How can a small protein grip a surface that mixes greasy side chains with polar groups that give up water only reluctantly? That is the problem at this site on small ribosomal subunit protein uS7, where a helix, a neighbouring strand and an aromatic tail lie together. All structures and outcomes here come from computation, and no affinity has been measured.

Target sequence: MARRRRAEVRQLQPDLVYGDVLVTAFINKIMRDGKKNLAARIFYDACKIIQEKTGQEPLKVFKQAVENVKPRMEVRSRRVGGANYQVPMEVSPRRQQSLALRWLVQAANQRPERRAAVRIAHELMDAAEGKGGAVKKKEDVERMAEANRAYAHYRW

Starting minibinder: SAEEEAVQAFYELFLERSKELEPTEEEKRKAVDIARYLYRKGVDLTRDIMKSVIQNFINDIKARRQ

Predicted complex (target, then binder):
């Protein structure tokens, strides 16, 4: 299948409230069915909840949460001699950010709170403190890479 | 003990995933050694981690038999 989009450059606009591209990237990860206005409202409502509950600047909590969820190592599959090995690899900064944002949304979606904004707020607050489902996912990914350290010589 | 329970869980999963390979007694002992080594290094042997490590070990067994 041809997926030729080589001339297209995808640049995200800063969000309207904080002027921050990372916020836009996170809103895009929240978004479903093209409903970006709803996803933005969910995020900004979550920021209000964070401010009310912690007294801290929501953007600071958000950025700390993202930083804490970034994995430095993961396993990737590599075919060696006809077999697929699980090889520990360093994660690029671009991929670290993408994974962290994805895991924060996924972990928030697994929470029991009824409102999406509350789920996002609580996950971000937990992640900023080094806990929560997204941090656990990051730790599991890094532990899997460590468990397979003997295969590091298959890195590419 | 917690160590022996973790090693046993790993070993049972290894046997399940290698059953058609018919692992030798030496290969079975090495599976136990791998699990114990990882446990003692502080690796939490969750089911997903065990599957990943066992896949690599099974691949090594197959490669040596060729």
């Amino acid at each position: 299948m041809a997926r030729r989009r080589r001339a297209e450059v995808r640049q995200l606009q800063p969000d309207l409230v904080y002027g921050d591209v990372l916020v836009t990237a996170f809103i895009n990860k929240i978004m479903r069915d093209g409903k970006k206005n709803l996803a933005a409202r969910i995020f900004y409502d979550a920021c209000k909840i964070i401010q009310e509950k912690t007294g801290q600047e929501p953007l600071k909590v958000f950025k700390q949460a993202v930083e804490n969820v970034k994995p430095r190592m993961e396993v990737r599959s590599r075919r060696v001699g006809g077999a697929n090995y699980q090889v520990p690899m360093e994660v690029s900064p671009r991929r670290q950010q993408s994974l962290a944002l994805r895991w924060l949304v996924q972990a928030a979606n697994q929470r029991p709170e009824r409102r999406a904004a509350v789920r996002i707020a609580h996950e971000l607050m937990d992640a900023a403190e080094g806990k929560g489902g997204a941090v656990k996912k990051k730790e599991d990914v890094e532990r899997m890479a460590e468990a397979n350290r003997a295969y590091a010589h298959y890195r590419w | 003990s917690a160590e022996e329970e973790a090693v046993q869980a790993f070993y049972e999963l290894f046997l399940e995933r290698s059953k058609e390979l018919e692992p030798t007694e030496e290969e079975k002992r090495k599976a136990v050694d791998i699990a114990r080594y990882l446990y003692r290094k502080g690796v939490d042997l969750t089911r997903d981690i065990m599957k990943s490590v066992i896949q690599n070990f099974i691949n090594d067994i197959k490669a040596r038999r060729q």

Below, positions up to 66 belong to the binder, and all higher numbers to the target. Initially, the binder's third helix does most of the work. I49, S52 and V53 meet the target helix around M144, A147 and N148, while N56, N59 and D60 reach Y151 and the strand from A83 to Q86. Each candidate modifies the working design, meaning the best so far, and is judged against it.

What follows from R to M at position 17 and E to P at position 25?

Prediction: The pair is harmless by the score, and is not kept. Neither position, in the first and second helices respectively, has a lasting contact with the target before or after.

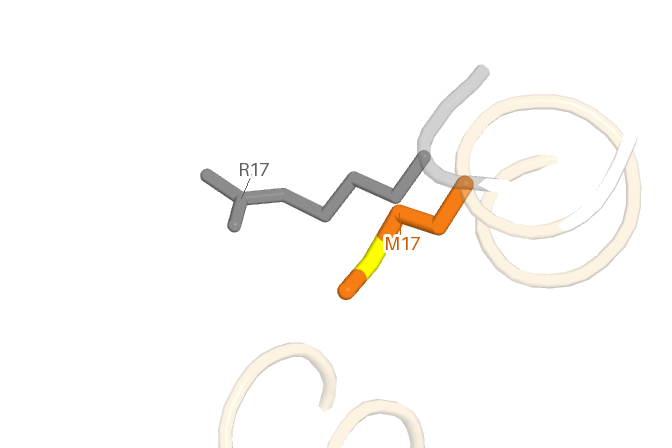
R to M at position 17, with no target residue near enough to draw; close-ups show old side chains gray, new ones orange and target residues blue. Only one of the repeated predictions is pictured each time, with dashes for its possible hydrogen bonds; the discussion ignores those that don't recur across predictions.

How about R to K at position 29 with S to V at position 52?

Prediction: The effect is neutral, so the working design stands. Valine cannot make serine's hydrogen bond to N148, but it touches Q86 as well as M144, perhaps an even trade. Position 29 stays off the interface.

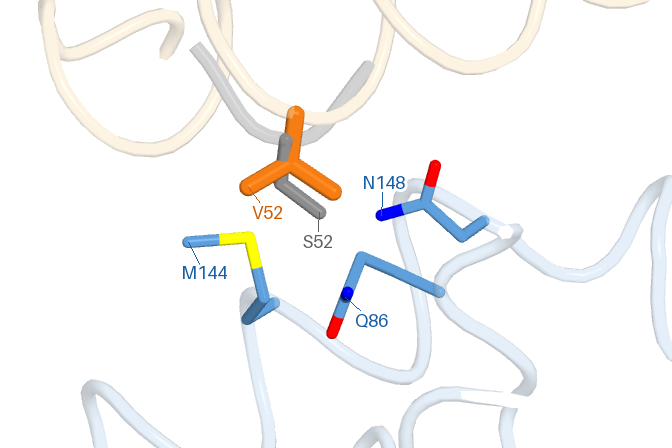
S to V at position 52, beside target Q86, M144 and N148.

What if S to F at position 52 accompanies N to W at position 59?

Prediction: Affinity is expected to change little, and neither is adopted. F52 spreads over V75, Q86, M144 and N148, and the binder shifts, bringing K30 to the target's tail. Hydrogen bonds to N148 and the N84 backbone disappear, possibly cancelling the added burial.

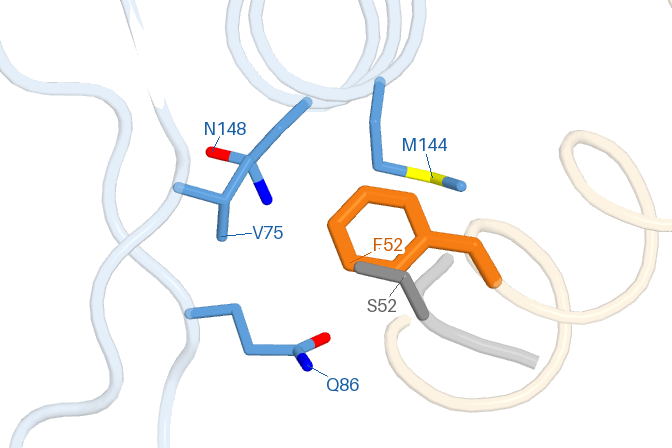
S to F at position 52, among target V75, Q86, M144 and N148.

Does S to V at position 52 fare differently alongside Q to A at position 55?

Prediction: This pair is also harmless by the score and goes unused. Valine makes the same trade as before, and alanine gives up only a glancing touch on N84.

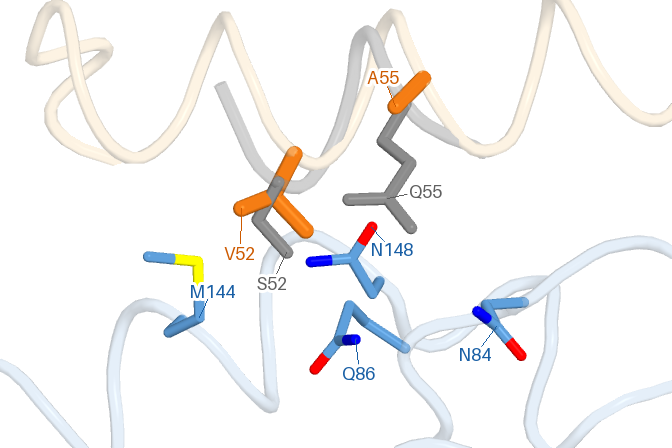
S to V at position 52 and Q to A at position 55, with target N84, Q86, M144 and N148.

What comes of D to R at position 48 and I to V at position 49?

Prediction: The candidate ties with the working design, which stays. Position 48 only grazes M144 with either charge. The shorter V49 keeps R143 but loses M144, while the binder's V43 picks up A147.

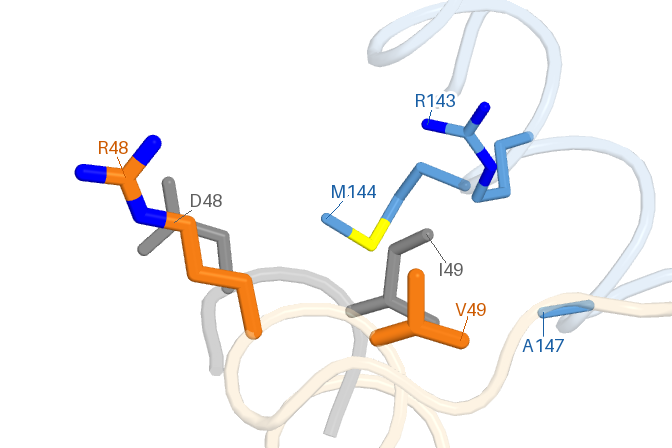
D to R at position 48 and I to V at position 49, near target R143, M144 and A147.

And D to I at position 48, alone?

Prediction: No real change in affinity is expected, so aspartate remains. Isoleucine rests against M144, but this extra nonpolar contact apparently adds little.

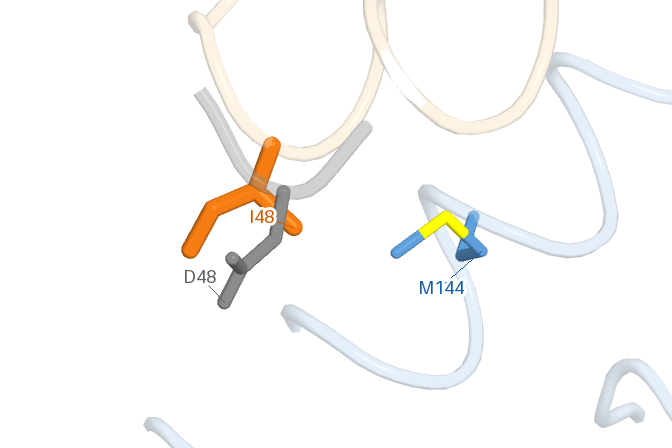
D to I at position 48, beside target M144.

What does D to P at position 48 do?

Prediction: The replacement is helpful by the score and enters the working design. Proline itself has no stable target contact, but the binder repositions. In its second helix, K30 and D33 reach Y154, I34 meets Y151, and K41 leaves the like charge of R149. Since isoleucine also removes the aspartate without benefit, proline's backbone constraint early in the third helix is the likelier cause.

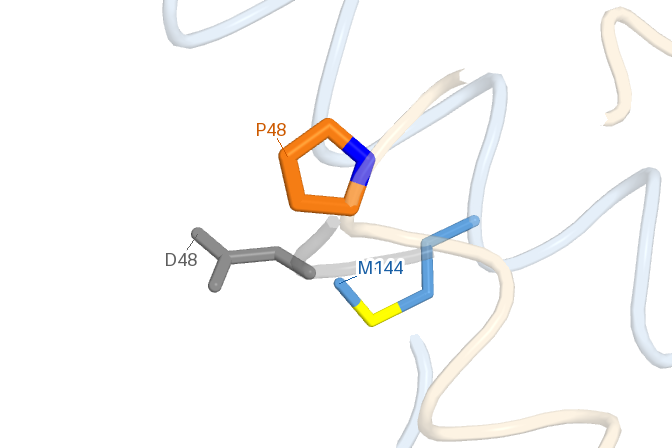
D to P at position 48, beside target M144.

How do S to L at position 52 and V to Y at position 53 fare?

Prediction: They are expected to reduce affinity sharply and are dropped. No reliable bound arrangement emerges. V53 normally nestles against A147, N148 and Y151, where tyrosine may not fit, though leucine also removes the hydroxyl that bonds to N148.

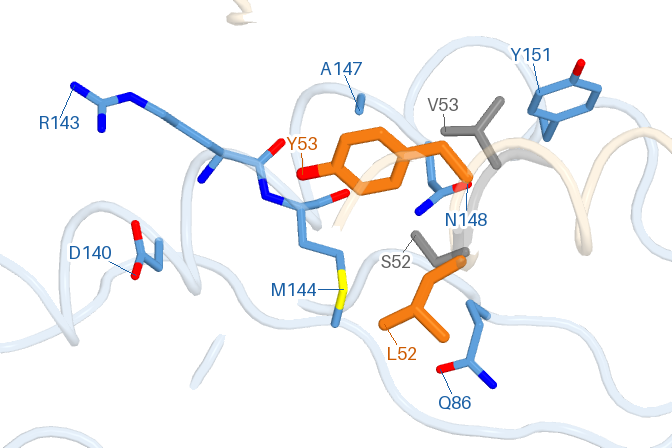
S to L at position 52 and V to Y at position 53, with target residues including Q86, M144, A147, N148 and Y151.

What about Y to I at position 37 with V to S at position 53?

Prediction: The effect is strongly negative, and the pair is discarded. Again the binder cannot be placed with confidence. Losing the ring against Y154 and the nonpolar valine against the target helix could each contribute.

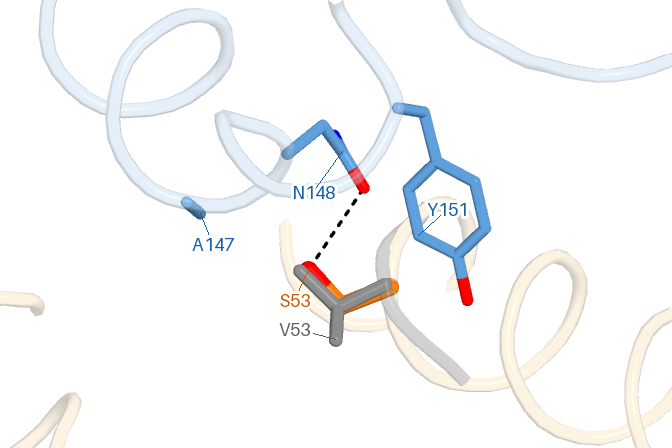
V to S at position 53, facing target A147, N148 and Y151.

Where do K to R at position 30 and F to M at position 57 lead?

Prediction: This candidate is far superior by the score and becomes the working design. R30 gives up Y154 but stays against W156 and hydrogen bonds to its backbone. M57 touches Y151 and W156 as phenylalanine does, perhaps fitting more flexibly. Elsewhere, I34 gains W156 and Q55 bonds to the N84 backbone. Neither replacement can be credited alone.

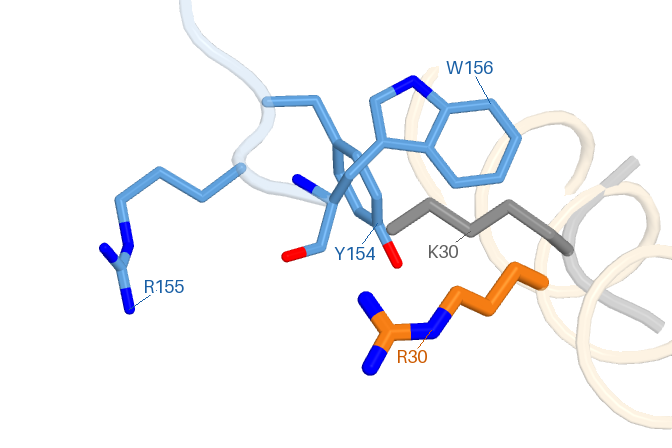
K to R at position 30, near target Y154, R155 and W156.

What happens with R to K at position 30 and D to V at position 44?

Prediction: The pair is expected to enhance affinity, and both carry forward. The restored lysine touches W156 without the hydrogen bond, and loop position 44 loses its faint contact with R143. These contacts do not explain the gain, but arginine at position 30 is evidently dispensable.

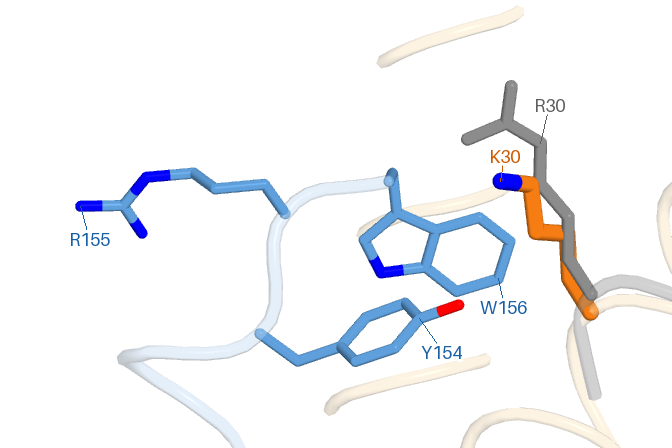
R to K at position 30, near target Y154, R155 and W156.

How does the design respond to Y to G at position 37 and P to F at position 48?

Prediction: The pair is very harmful by the score and is rejected. Glycine erases Y37's contacts with A150 and Y154, including a hydrogen bond to the A150 backbone, and may loosen the second helix. K30 and I34 lose aromatic partners too. F48 reaches M144, but at the price of the proline.

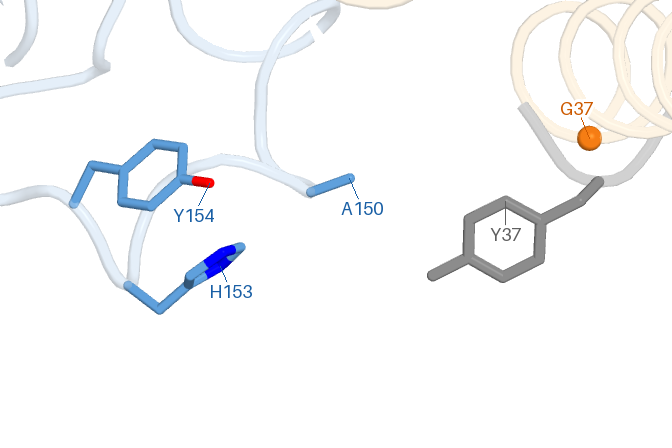
Y to G at position 37, beside target A150, H153 and Y154.

What of D to N at position 60 with R to K at position 64?

Prediction: The effect is negative, so neither stays. N60 still hydrogen bonds to Y85 and Y151 but sits less snugly against Y151, and K64 lacks arginine's contact with W156. Arginine's flat end group may suit that ring better, or the charge at position 60 may matter.

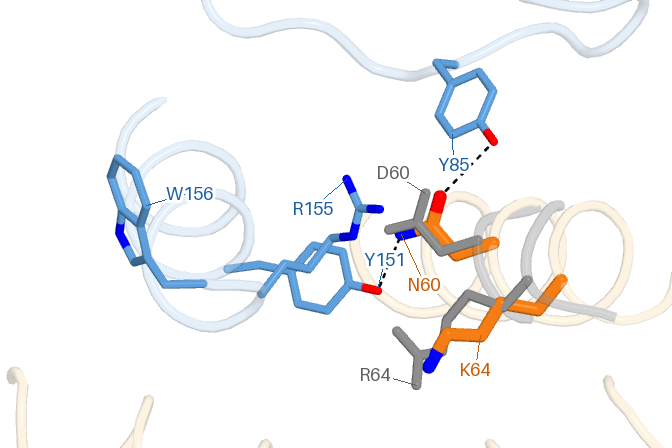
D to N at position 60 and R to K at position 64, with target Y85, Y151, R155 and W156.

What results from Q to S at position 55 and N to S at position 56?

Prediction: Affinity is expected to fall, and both amides are retained. Serine seems too short to replace their hydrogen bonds, from Q55 to the N84 backbone and from N56 to N148 and the Q86 backbone. Only S56's contact with Y151 survives at these positions.

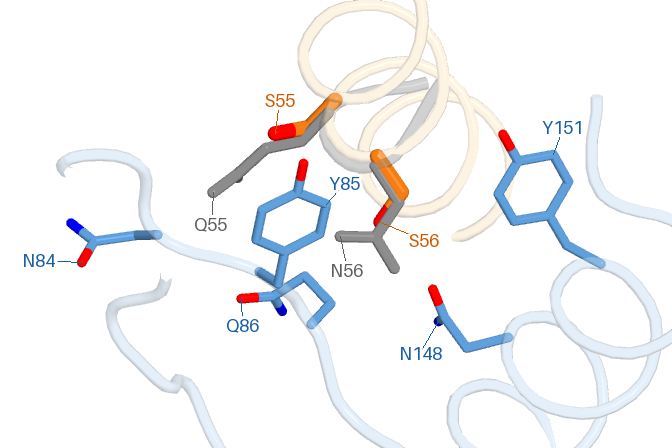
Q to S at position 55 and N to S at position 56, with target N84, Y85, Q86, N148 and Y151.

How does V to T at position 53 compare?

Prediction: It is far inferior by the score, so valine stays. Threonine has nearly the same shape and gains a hydrogen bond to N148, yet loses contact with A147 and Y151, while I34 leaves Y154 and W156. This spot appears to value nonpolar surface above an added bond.

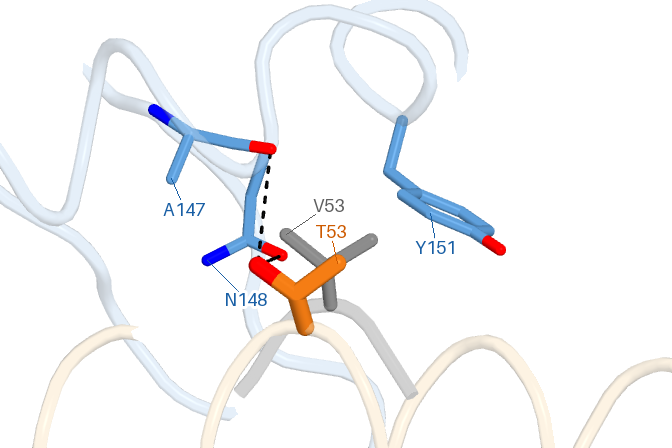
V to T at position 53, facing target A147, N148 and Y151.

What do I to M at position 34 and N to H at position 59 bring?

Prediction: The effect is strongly negative, and both are set aside. Histidine preserves asparagine's strand contacts, whereas M34 loses Y151, Y154 and W156, and K30 and Y37 also slip from the tail. That points toward position 34, although the pairing prevents certainty.

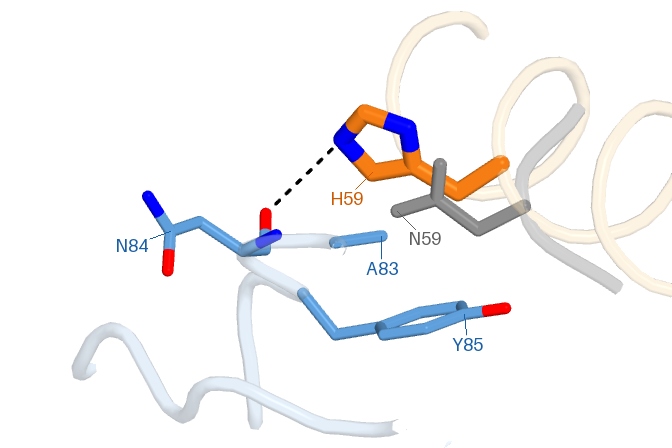
N to H at position 59, along target A83, N84 and Y85.

And V to A at position 53?

Prediction: Alanine is expected to reduce affinity greatly and is not adopted. It loses A147 and merely brushes Y151, suggesting that a nonpolar side chain here must also be large enough to fill the space.

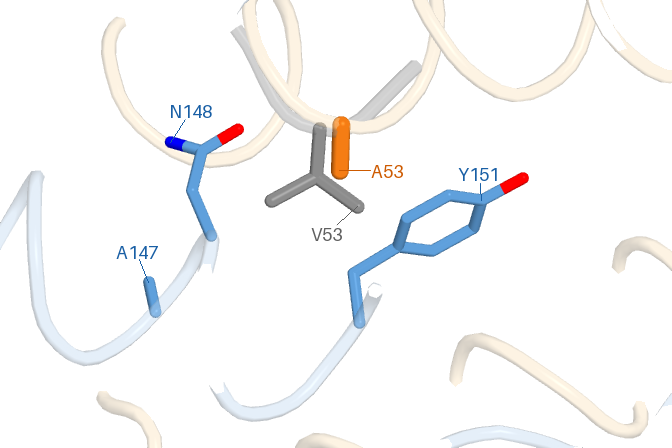
V to A at position 53, facing target A147, N148 and Y151.

What if V to I at position 53 comes with N to S at position 56?

Prediction: The candidate is inferior by the score and is passed over. Isoleucine keeps A147 and Y151 and adds N148, but serine again forfeits the hydrogen bonds to Q86 and N148. That loss is the plausible cause, though isoleucine is not tested alone.

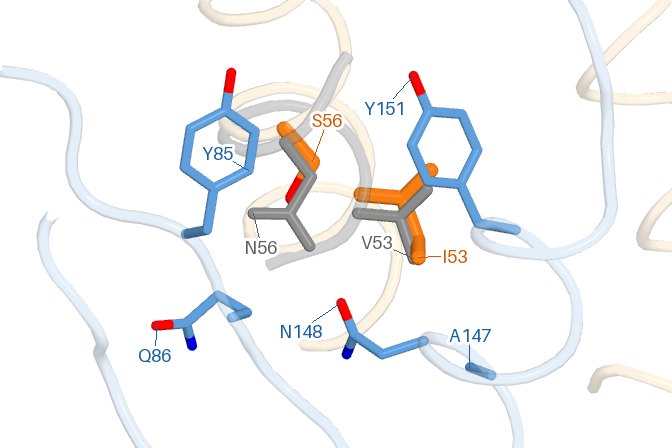
V to I at position 53 and N to S at position 56, with target Y85, Q86, A147, N148 and Y151.

How do N to H at position 56 and A to L at position 63 turn out?

Prediction: They are very harmful by the score and are left out. Histidine bonds to N148 and R155 but not the Q86 backbone, and neighbouring Q55 lets go of the strand, suggesting that the ring cannot mimic the amide's geometry. Position 63 only skims Y85 either way.

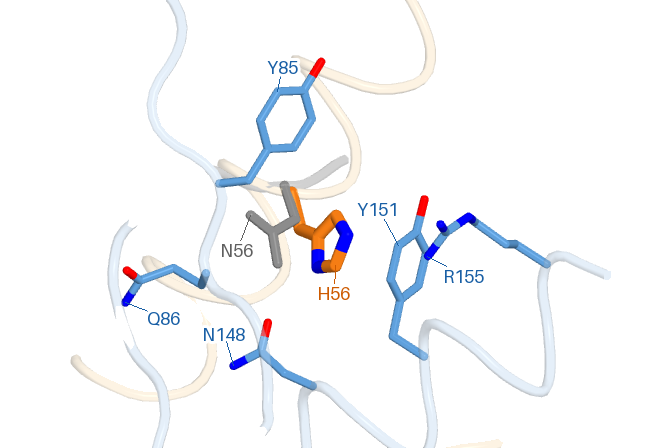
N to H at position 56, among target Y85, Q86, N148, Y151 and R155.

The best design overall, far superior to the start by the score and with a confidently modelled interface, carries D to V at position 44, D to P at position 48 and F to M at position 57.

Final sequence: SAEEEAVQAFYELFLERSKELEPTEEEKRKAVDIARYLYRKGVVLTRPIMKSVIQNMINDIKARRQ

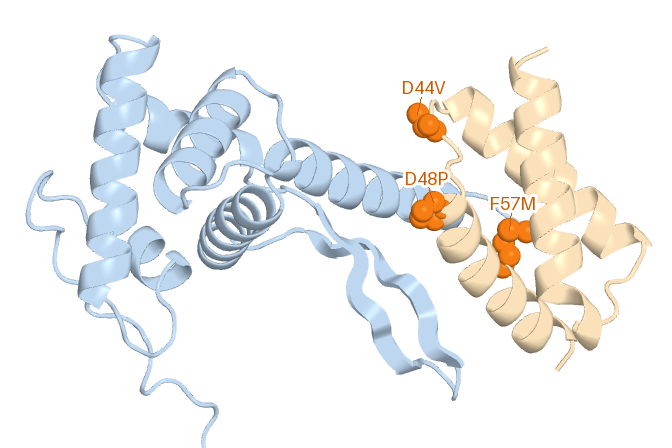
The final complex, with the target pale blue, the binder pale orange and side chains that differ from the start as orange spheres.

For this target, the predictions favor a closely fitted nonpolar centre, with valine at binder position 53 against A147 and Y151, and I49 beside M144. Along the target strand they favor the amides of Q55 and N56, the latter bridging to N148, with further hydrogen bonds from N59 and D60. Around Y151, Y154 and W156 they favor branched I34, aromatic Y37 and flexible M57, flanked by the long side chains of K30 and R64. Proline at position 48 seems to help indirectly, while position 52 tolerates valine or phenylalanine in the starting design. The changes to avoid, several judged only in pairs, are a polar, tiny or bulky aromatic residue at position 53, serine or histidine at position 56, and replacements that draw the second helix away from the target's aromatic tail.